# Reading a Barrel Protein's Surface: Which Binder Side Chains Suit It?

## The surface being covered

The binder covers a patch where greasy side chains lie among acidic ones, on helices and the loops beside them. The patch belongs to a xylose isomerase-like TIM barrel domain-containing protein from Halieaceae; the sequence shown may be one domain of it.

Target sequence: MKVRIGVDMRLWGDSIGVGHLPQLEMLAFLGYEGVAVPLAGQGLSELKLLRVALTDLDLVPLATTIIPAEFNPIDASERVRKRAVDYLKQRVDEAVELGSEVLCGGLFQAQGQLSGVPPTDREWDWSRRCLREVGEHAAGYGVKLGLEFQSRFDAHLVNTAAEAARMCREIDLDNVGVLYNTFHAHLEEFNPARALPAAGERLLMVHLSESHRGELGRGQVQWHETFATLDFLDYYGWLVVQALGVAAPGDADSAHIWRERFDSREQLCADAIGLVQQTLRLQRE

The binder is a 66-residue miniprotein, and this is the first incumbent, the design that each change is compared with until a better one replaces it.

Starting binder: MDEYEILYEKFRGKLKRIRKLRRSGELEVDPSEFIDLVVEEFSDDEEDYEEFKKFFKKYLKEIRKN

Computed backbone of the complex, before any changes:
């Protein structure tokens, strides 16, 4: 396998900008090659400034987003679904300004919007059509969409790698793939050896998140099997460290983190890249 | 521009080299635990060594605040 190691800036919150230059400096010094930046309408001028800072540090930007309830692609109202298309196209435009070649997340529905019943064929079709329209827009700018299947507690439409891969195939665009997040897979999949191959040729990106969303290697995620399976698949792409702290006031994230499972953000990032690099070395032996 | 910022600009090139070697795996030691070794490796002469060592200690302290 041949990979680049990144880190998700959501560790510091949902609003990332040039004010985070000290954190970006630290991440670059630790050996990270890229950062995932959450997009939620930060303004194109701010994103352009952030892009300059990232370029100076040789950090590759990777864009992510979370869809809020009012822009749900699977809402019963056609008006809301049309607004969802426009919302996601705006996030693609922000990704372009940031210099990201990707936009990733639970792009198939608004996070946390659960109907209380199984997903319907109609909801599936609404999401597929929305993402095809957004995907065509993204392709025009060289941006790929990464569909992050999510635990049943965050989404009901797409919960497994196989389901995400099916959605990608049915959208039928070359620039739409699967984002595999180890936290969500830990909750929804039997094991990495079955789950990762189910993404197939559509595996676009991997996020490394622990079972408690804190310090990697000190939880229940099957790291050895995950890396062994990625190596077997000859995975070529990003490994993005993702950890979450207690949400700041005003942030939209509702991951329900009431206690942080790490000592400090700096130490978490240092330990995480060390774990990844050590695991990669052991795979080659 | 304060003294730290002046030194940061002076040593920007050394910091970029250290980051590059860490990303490639060619720098296998943790610079924060092996300061003298890293400073010696990236210093041109004894005067450069003393100035870079002073700067690098401050730099490591600043980035650990995050």
């Amino acid at each position: 396998m041949k990979v680049r190691i990144g880190v998700d800036m959501r560790l510091w919150g949902d609003s990332i900008g040039v004010g985070h230059l000290p954190q970006l400096e630290m991440l670059a010094f630790l050996g990270y090659e890229g950062v995932a930046v959450p997009l939620a309408g930060q303004g194109l001028s701010e994103l352009k400034l952030l892009r300059v800072a990232l370029t100076d540090l040789d950090l590759v930007p990777l864009a992510t987003t979370i869809i809020p309830a009012e822009f749900n692609p699977i809402d019963a109202s056609e008006r809301v679904r049309k607004r969802a298309v426009d919302y996601l196209k705006q996030r693609v435009d922000e990704a372009v300004e940031l210099g990201s070649e990707v936009l990733c997340g639970g792009l198939f529905q608004a996070q946390g919007q659960l109907s209380g019943v199984p997903p319907t064929d109609r909801e599936w079709d609404w999401s597929r059509r929305c993402l095809r329209e957004v995907g065509e827009h993204a392709a025009g700018y060289g941006v790929k969409l990464g569909l992050e299947f999510q635990s049943r507690f965050d989404a009901h439409l797409v919960n497994t790698a196989a389901e995400a891969a099916r959605m990608c195939r049915e959208i039928d665009l070359d620039n739409v793939g699967v984002l595999y997040n180890t936290f969500h897979a830990h909750l929804e999949e039997f094991n990495p050896a079955r789950a990762l191959p189910a993404a197939g040729e559509r595996l676009l990106m991997v996020h490394l998140s622990e079972s408690h969303r804190g310090e990697l290697g000190r939880g229940q995620v099957q790291w050895h099997e995950t890396f062994a399976t990625l190596d077997f698949l000859d995975y070529y792409g990003w490994l993005v460290v993702q950890a979450l702290g207690v949400a700041a006031p005003g942030d939209a994230d509702s991951a329900h983190i009431w206690r942080e499972r790490f000592d400090s953000r700096e130490q978490l990032c240092a330990d995480a890249i060390g774990l990844v690099q050590q695991t990669l070395r052991l795979q080659r032996e | 521009m304060d003294e730290y910022e002046i030194l940061y600009e002076k040593f920007r090139g050394k910091l970029k080299r250290i980051r590059k070697l860490r990303r490639s795996g060619e720098l296998e030691v943790d610079p924060s635990e092996f300061i003298d070794l890293v400073v010696e490796e990236f210093s041109d002469d004894e005067e450069d060594y003393e100035e870079f060592k002073k700067f690098f200690k401050k730099y490591l302290k600043e980035i650990r605040k995050n």

On the target, Met26, Ala28, Phe29, Leu30 and Leu57 offer hydrophobic surface, while Glu25, Glu33, Asp56 and Asp58 bring negative charge. The binder meets them mainly with helix 1 and helix 3. Structures and outcomes alike are computed, and no measurement has confirmed whether any change helps or harms binding.

## Helix 3 over Phe29

What happens when the binder's Leu60, on helix 3, is replaced by isoleucine, Leu60Ile?

The change is predicted to be beneficial, and Ile60 enters the incumbent. Leu60 packs on the target's Phe29, and so does Ile60. Elsewhere, the binder's Asn66 gains packing on Met26 while Ile18 loses its contact with Phe29. Both side chains are hydrophobic and equal in size, so the branched shape of isoleucine may simply suit this spot better; the contacts alone do not settle it.

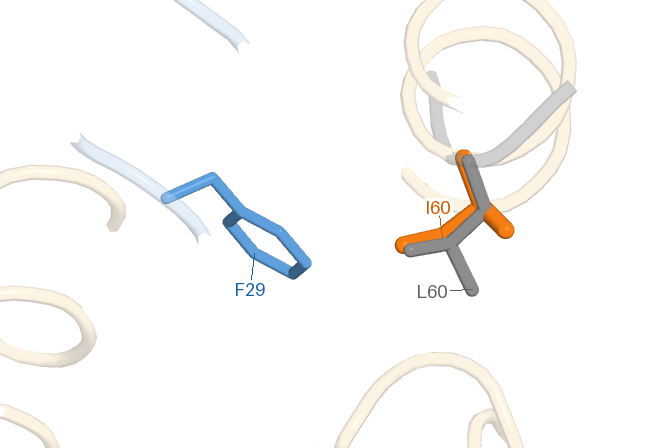
Close-up of Leu60Ile beside the target's Phe29, with the old side chain gray, the new one orange and the target's residues blue. These views use one predicted model apiece and draw its polar contacts as dashes; the text goes by what most predictions agree on, which may be fewer bonds.

## Helix 1 between two target segments

Can two binder positions turn to methionine together, Arg19Met on helix 1 and Ile63Met on helix 3?

This pair is a far poorer predicted binder, so the incumbent stays. There, Arg19 packs on the target's Ala28, Phe29 and Leu57, and Ile63 on Glu25, Met26 and Phe29. The model places neither methionine reliably, so no new contacts can be read. Because the changes come together, the loss cannot be pinned on either.

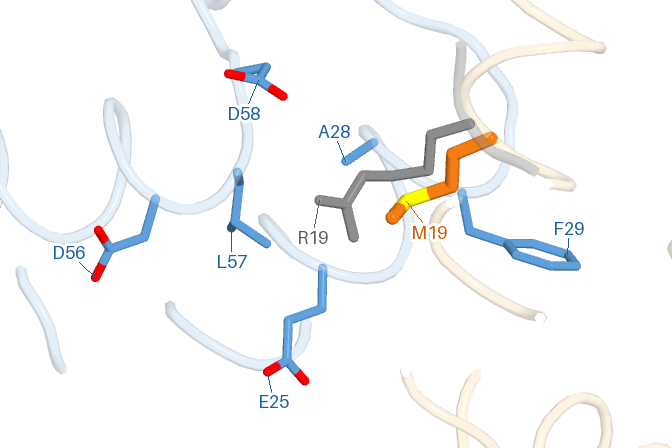
Close-up of Arg19Met with the target's Glu25, Ala28, Phe29, Asp56, Leu57 and Asp58.

How does the binder respond to Arg12Tyr on helix 1 combined with Asp30Val in the loop after it?

The double change is inferior by the score, and the incumbent is kept. Arg12 forms a salt bridge with the target's Asp56, whereas Asp30 has no lasting contact with the target. Neither new side chain has a dependable position. Tyrosine cannot replace the lost positive charge, but this round does not show whether that or the loop change is costly.

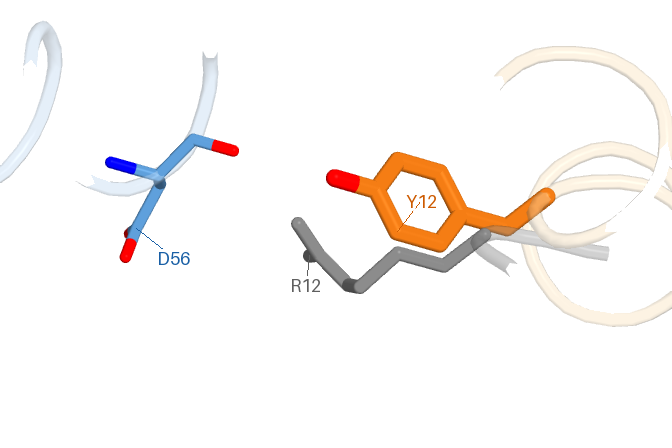
Close-up of Arg12Tyr with the target's Asp56.

Would a shorter, uncharged side chain do the job of the binder's Arg22, on helix 1, in Arg22Gln?

It is predicted to be strongly deleterious, and Arg22 remains. The arginine side chain hydrogen-bonds to the backbone of the target's Phe29 and packs on Phe29 and Leu30. Glutamine's position is too uncertain to show what survives. A likely reason is reach: glutamine is shorter, and may not manage both jobs.

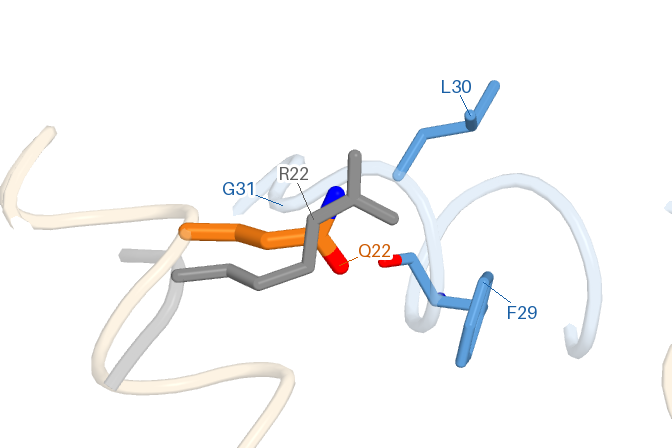
Close-up of Arg22Gln with the target's Phe29, Leu30 and Gly31.

What if the binder's Arg19, on helix 1, becomes aromatic, as Arg19Tyr?

This too is a large predicted loss, leaving the incumbent unchanged. Arg19 lies against Ala28, Phe29 and Leu57 of the target, and the model cannot say with confidence where Tyr19 goes. Tyrosine might be expected to like such greasy neighbors, yet the old contacts offer no clear explanation for so large a drop.

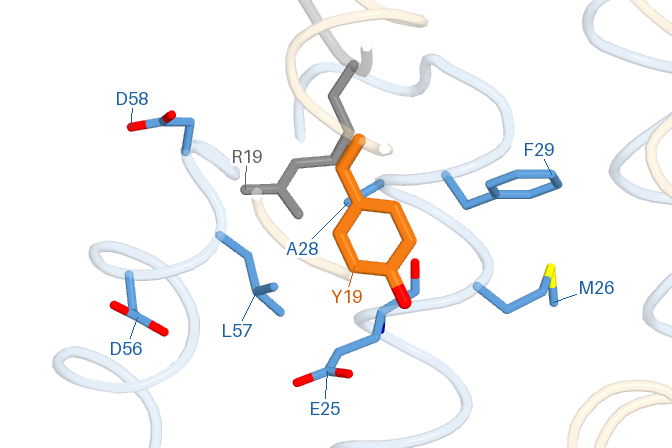
Close-up of Arg19Tyr with the target's Glu25, Met26, Ala28, Phe29, Asp56, Leu57 and Asp58.

## The C-terminal end, and helix 1 again

Does the binder's last residue, Asn66, do better as a hydrophobic one, Asn66Leu?

Made alone here, the change is computed to be highly unfavorable, and Asn66 stays. It packs on the target's Pro22 and Met26 and hydrogen-bonds to Gln23. Leucine's side chain cannot form that hydrogen bond, which may be part of the cost, though its own placement is unreliable.

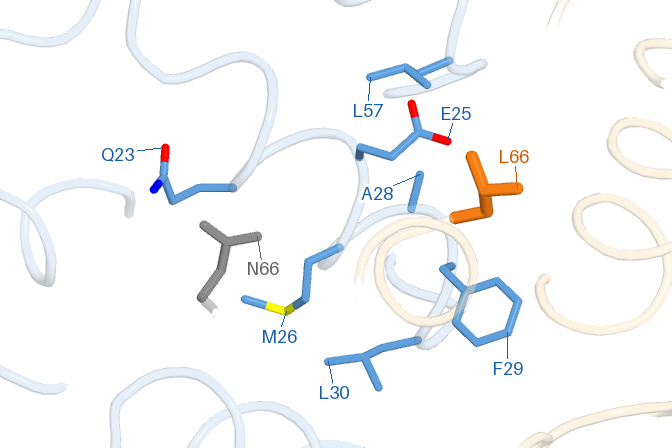
Close-up of Asn66Leu, the variant laid onto the earlier design's pose, with the target's Gln23, Glu25, Met26, Ala28, Phe29, Leu30 and Leu57.

How does Arg19Met on helix 1 fare as the only change?

It is far inferior by the score, and the incumbent holds. Arg19's packing on the target's Ala28, Phe29 and Leu57 is again what is at stake, and Met19 has no trustworthy pose. Methionine is flexible and hydrophobic, so the neighbors do not obviously exclude it; the contacts leave this result unexplained.

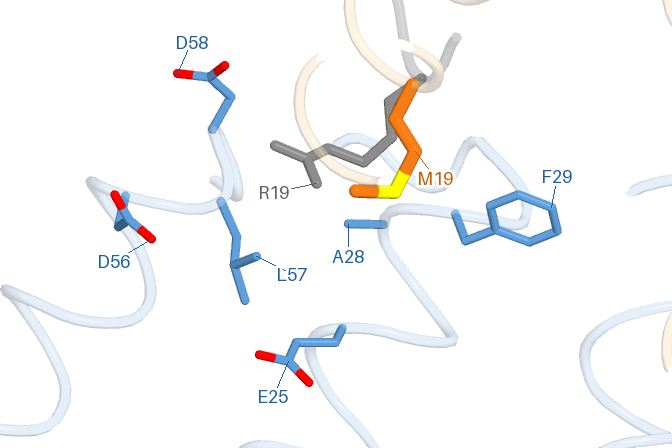
Close-up of Arg19Met with the target's Glu25, Ala28, Phe29, Asp56, Leu57 and Asp58.

And if Arg19Met is joined by Tyr8His, one residue position further up the same helix 1 face?

Together they make a better predicted binder, and both pass into the incumbent. Tyr8 hydrogen-bonds to and packs on the target's Glu25; His8 keeps the hydrogen bond without the packing. Met19 now packs on Glu25, Ala28 and Phe29, giving up Leu57. The binder's Lys16 moves its salt bridge from Asp58 to Asp56, and Ile63 loses its packing on Glu25. Methionine's hydrophobic chain plausibly suits Ala28 and Phe29, but only the pair is shown to gain: Met19 alone lost, and His8 alone is untested.

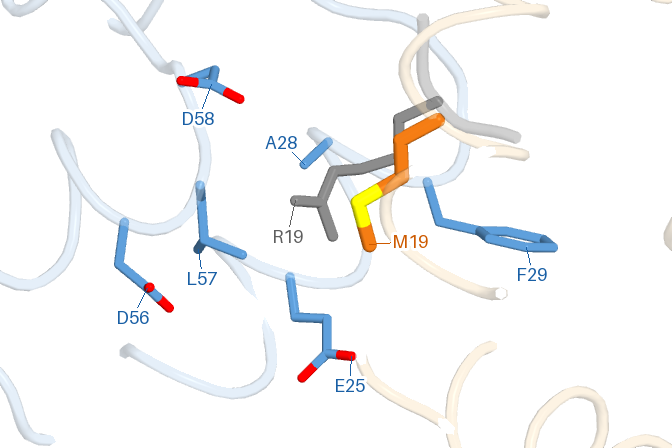
Close-up of Arg19Met with the target's Glu25, Ala28, Phe29, Asp56, Leu57 and Asp58.

## The loop after helix 1, and the C-terminal end

What does Asp30Val do by itself, in the binder loop that follows helix 1?

It is predicted to be severely deleterious, so Asp30 is retained. Neither aspartate nor valine has a steady contact with the target. Around them, the binder's Pro31 loses its packing on Phe29, while Phe34 gains packing there and Glu28 gains a salt bridge with the target's Arg281. Those shifts do not account for so large a loss.

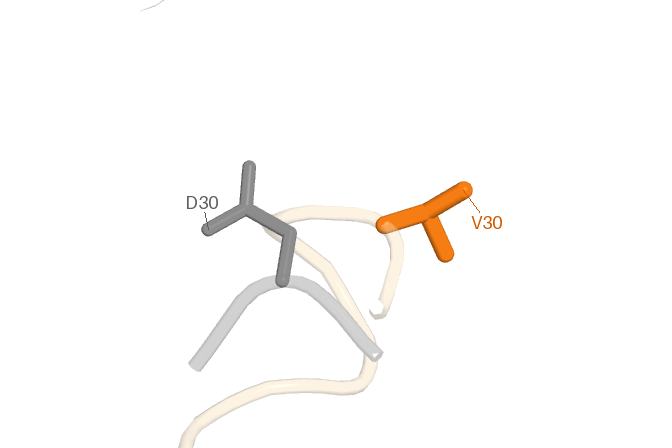
Close-up of Asp30Val, the old binder laid onto the new pose, with no target residue close enough to be drawn.

Can Ile63Met on helix 3 and Asn66Leu at the C-terminus work as a pair?

They are predicted to be beneficial together, and the incumbent now carries Met63 and Leu66. Met63 keeps the packing of Ile63 on the target's Met26 and Phe29. Leu66 keeps a hydrogen bond from its backbone to Trp12 and the packing on Pro22, Gln23 and Met26, but gives up Asn66's side-chain hydrogen bond to Gln23. A hydrophobic end may suit Pro22 and Met26. Since Leu66 alone lost in an earlier incumbent, the credit belongs to the pair in this setting, not to either change.

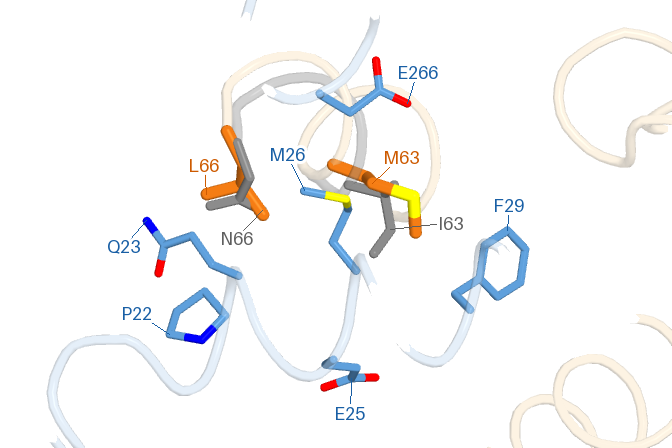
Close-up of Asn66Leu and Ile63Met with the target's Pro22, Gln23, Glu25, Met26, Phe29 and Glu266.

Is the binder's Phe34, in the loop before helix 2, replaceable by a small polar residue, Phe34Thr?

The result is a predicted loss, and Phe34 stays. Neither side chain has a steady contact with the target, so the interface does not explain it. Perhaps the large aromatic ring helps the binder hold its own shape, but the contacts cannot show this.

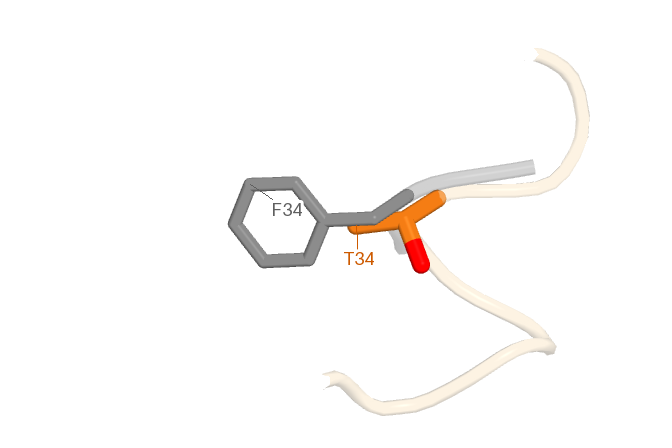
Close-up of Phe34Thr, with no target residue close enough to be drawn.

## Both long helices, and the segment between them

Does an aromatic ring suit position 63 on the binder's helix 3, in Met63Phe?

The variant is a much poorer predicted binder, and the incumbent keeps Met63. Methionine packs on the target's Met26 and Phe29; the model offers no reliable position for phenylalanine. The ring is bulkier and more rigid than methionine's chain, and may be harder to fit here.

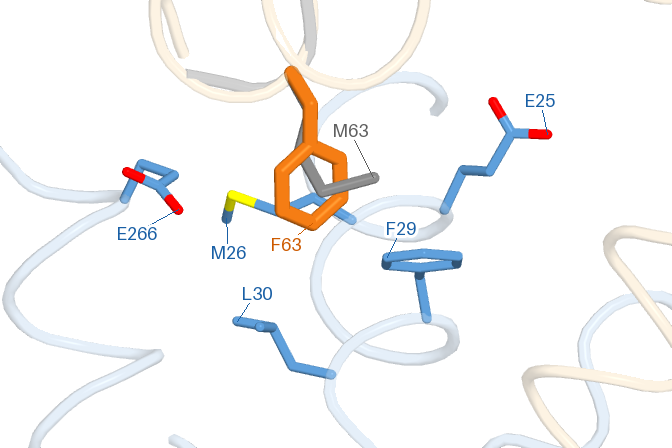
Close-up of Met63Phe with the target's Glu25, Met26, Phe29, Leu30 and Glu266.

What follows from Leu15Trp on helix 1 together with Arg64His on helix 3?

The pair is computed to be very unfavorable, and neither change is kept. Leu15 makes only slight contact with the target's Glu25 and Phe29, and Arg64 only slight contact with Glu266. Neither replacement is placed with confidence. Tryptophan is much larger than leucine and could crowd this spot, but the round cannot divide the blame.

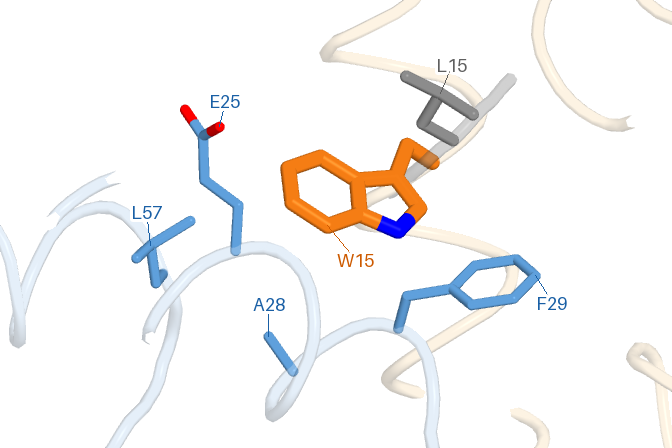
Close-up of Leu15Trp with the target's Glu25, Ala28, Phe29 and Leu57.

How does Arg12Tyr on helix 1 perform now, without a loop change beside it?

It is superior by the score, and Tyr12 joins the incumbent. Arg12's salt bridge with the target's Asp56 gives way to a hydrogen bond with Asp56 and packing on Asp56 and Leu57. The binder's Met19 also gains packing on Leu57. Tyrosine probably suits this mixed spot because it is both polar and aromatic. The earlier loss included Asp30Val and began from a different incumbent, so either could account for the contrast.

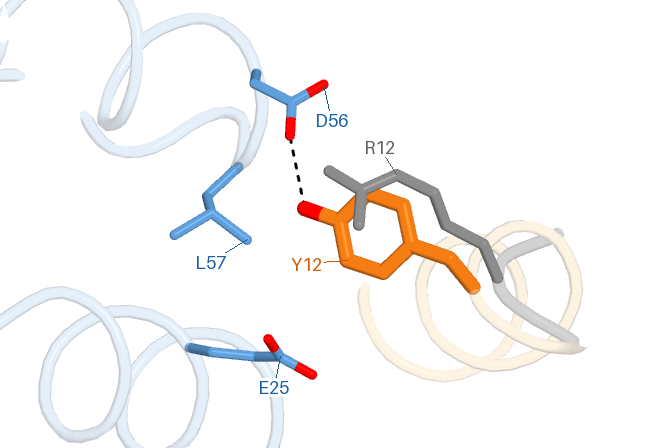
Close-up of Arg12Tyr with the target's Glu25, Asp56 and Leu57.

Does Asp30Val fare differently with a second change, Leu37Glu on helix 2?

The combination is predicted to be heavily deleterious, and the incumbent stands. Asp30 and Leu37 have no steady contacts with the target, and neither new side chain is reliably placed. The interface therefore gives no reason for the loss. Asp30Val also lost on its own, but the share due to Leu37Glu is unknown.

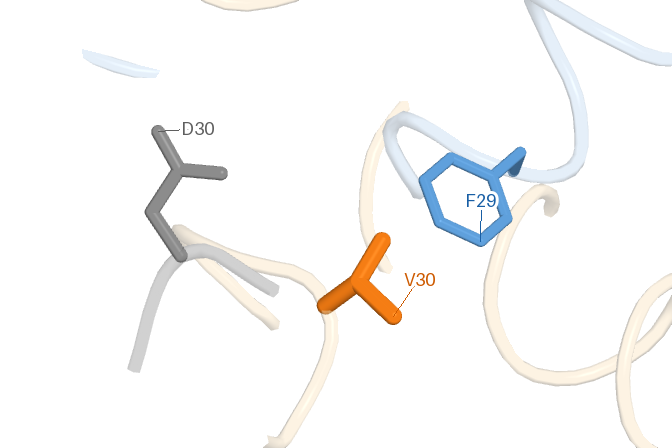
Close-up of Asp30Val, the variant laid onto the earlier design's pose, with the target's Phe29.

The last incumbent is the overall best, a far better predicted binder than the starting design. It carries Tyr8His, Arg12Tyr, Arg19Met, Leu60Ile, Ile63Met and Asn66Leu.

Final binder: MDEYEILHEKFYGKLKRIMKLRRSGELEVDPSEFIDLVVEEFSDDEEDYEEFKKFFKKYIKEMRKL

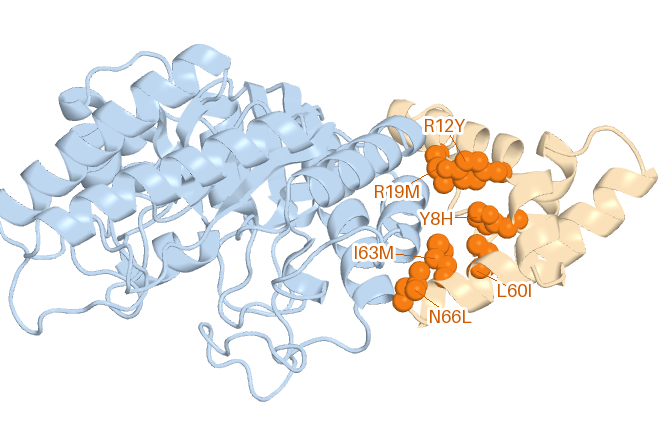
The whole final complex, with the target pale blue, the binder pale orange and the side chains that differ from the start shown as orange spheres.

## What this target wants from a binder

The predictions favor a hydrophobic cover over the target's Phe29. On the binder's helix 3, Phe56, Tyr59, Ile60 and Met63 all pack there, with isoleucine preferred to leucine at 60 and phenylalanine disfavored at 63. At the C-terminus, leucine at 66 is favored together with Met63, against Pro22 and Met26; alone, in an earlier incumbent, it was not.

Helix 1 needs a mixture. Position 22 favors a long, basic arginine that reaches the Phe29 backbone. Lys16 pairs with Asp56, and Arg23 hydrogen-bonds to the backbone of Tyr32 and Leu57, though neither was varied. Tyrosine at 12 suits Asp56 and Leu57 in the final setting. Methionine at 19 is favored only in company with His8; without it, both methionine and tyrosine lost.

The predictions also advise caution away from the contacts. Asp30Val lost in every round that included it, once alone, and Phe34Thr lost too, so a residue that does not touch the target is not automatically free to change. The losses involving Leu15, Leu37 and Arg64 came only in pairs, and say less about each position.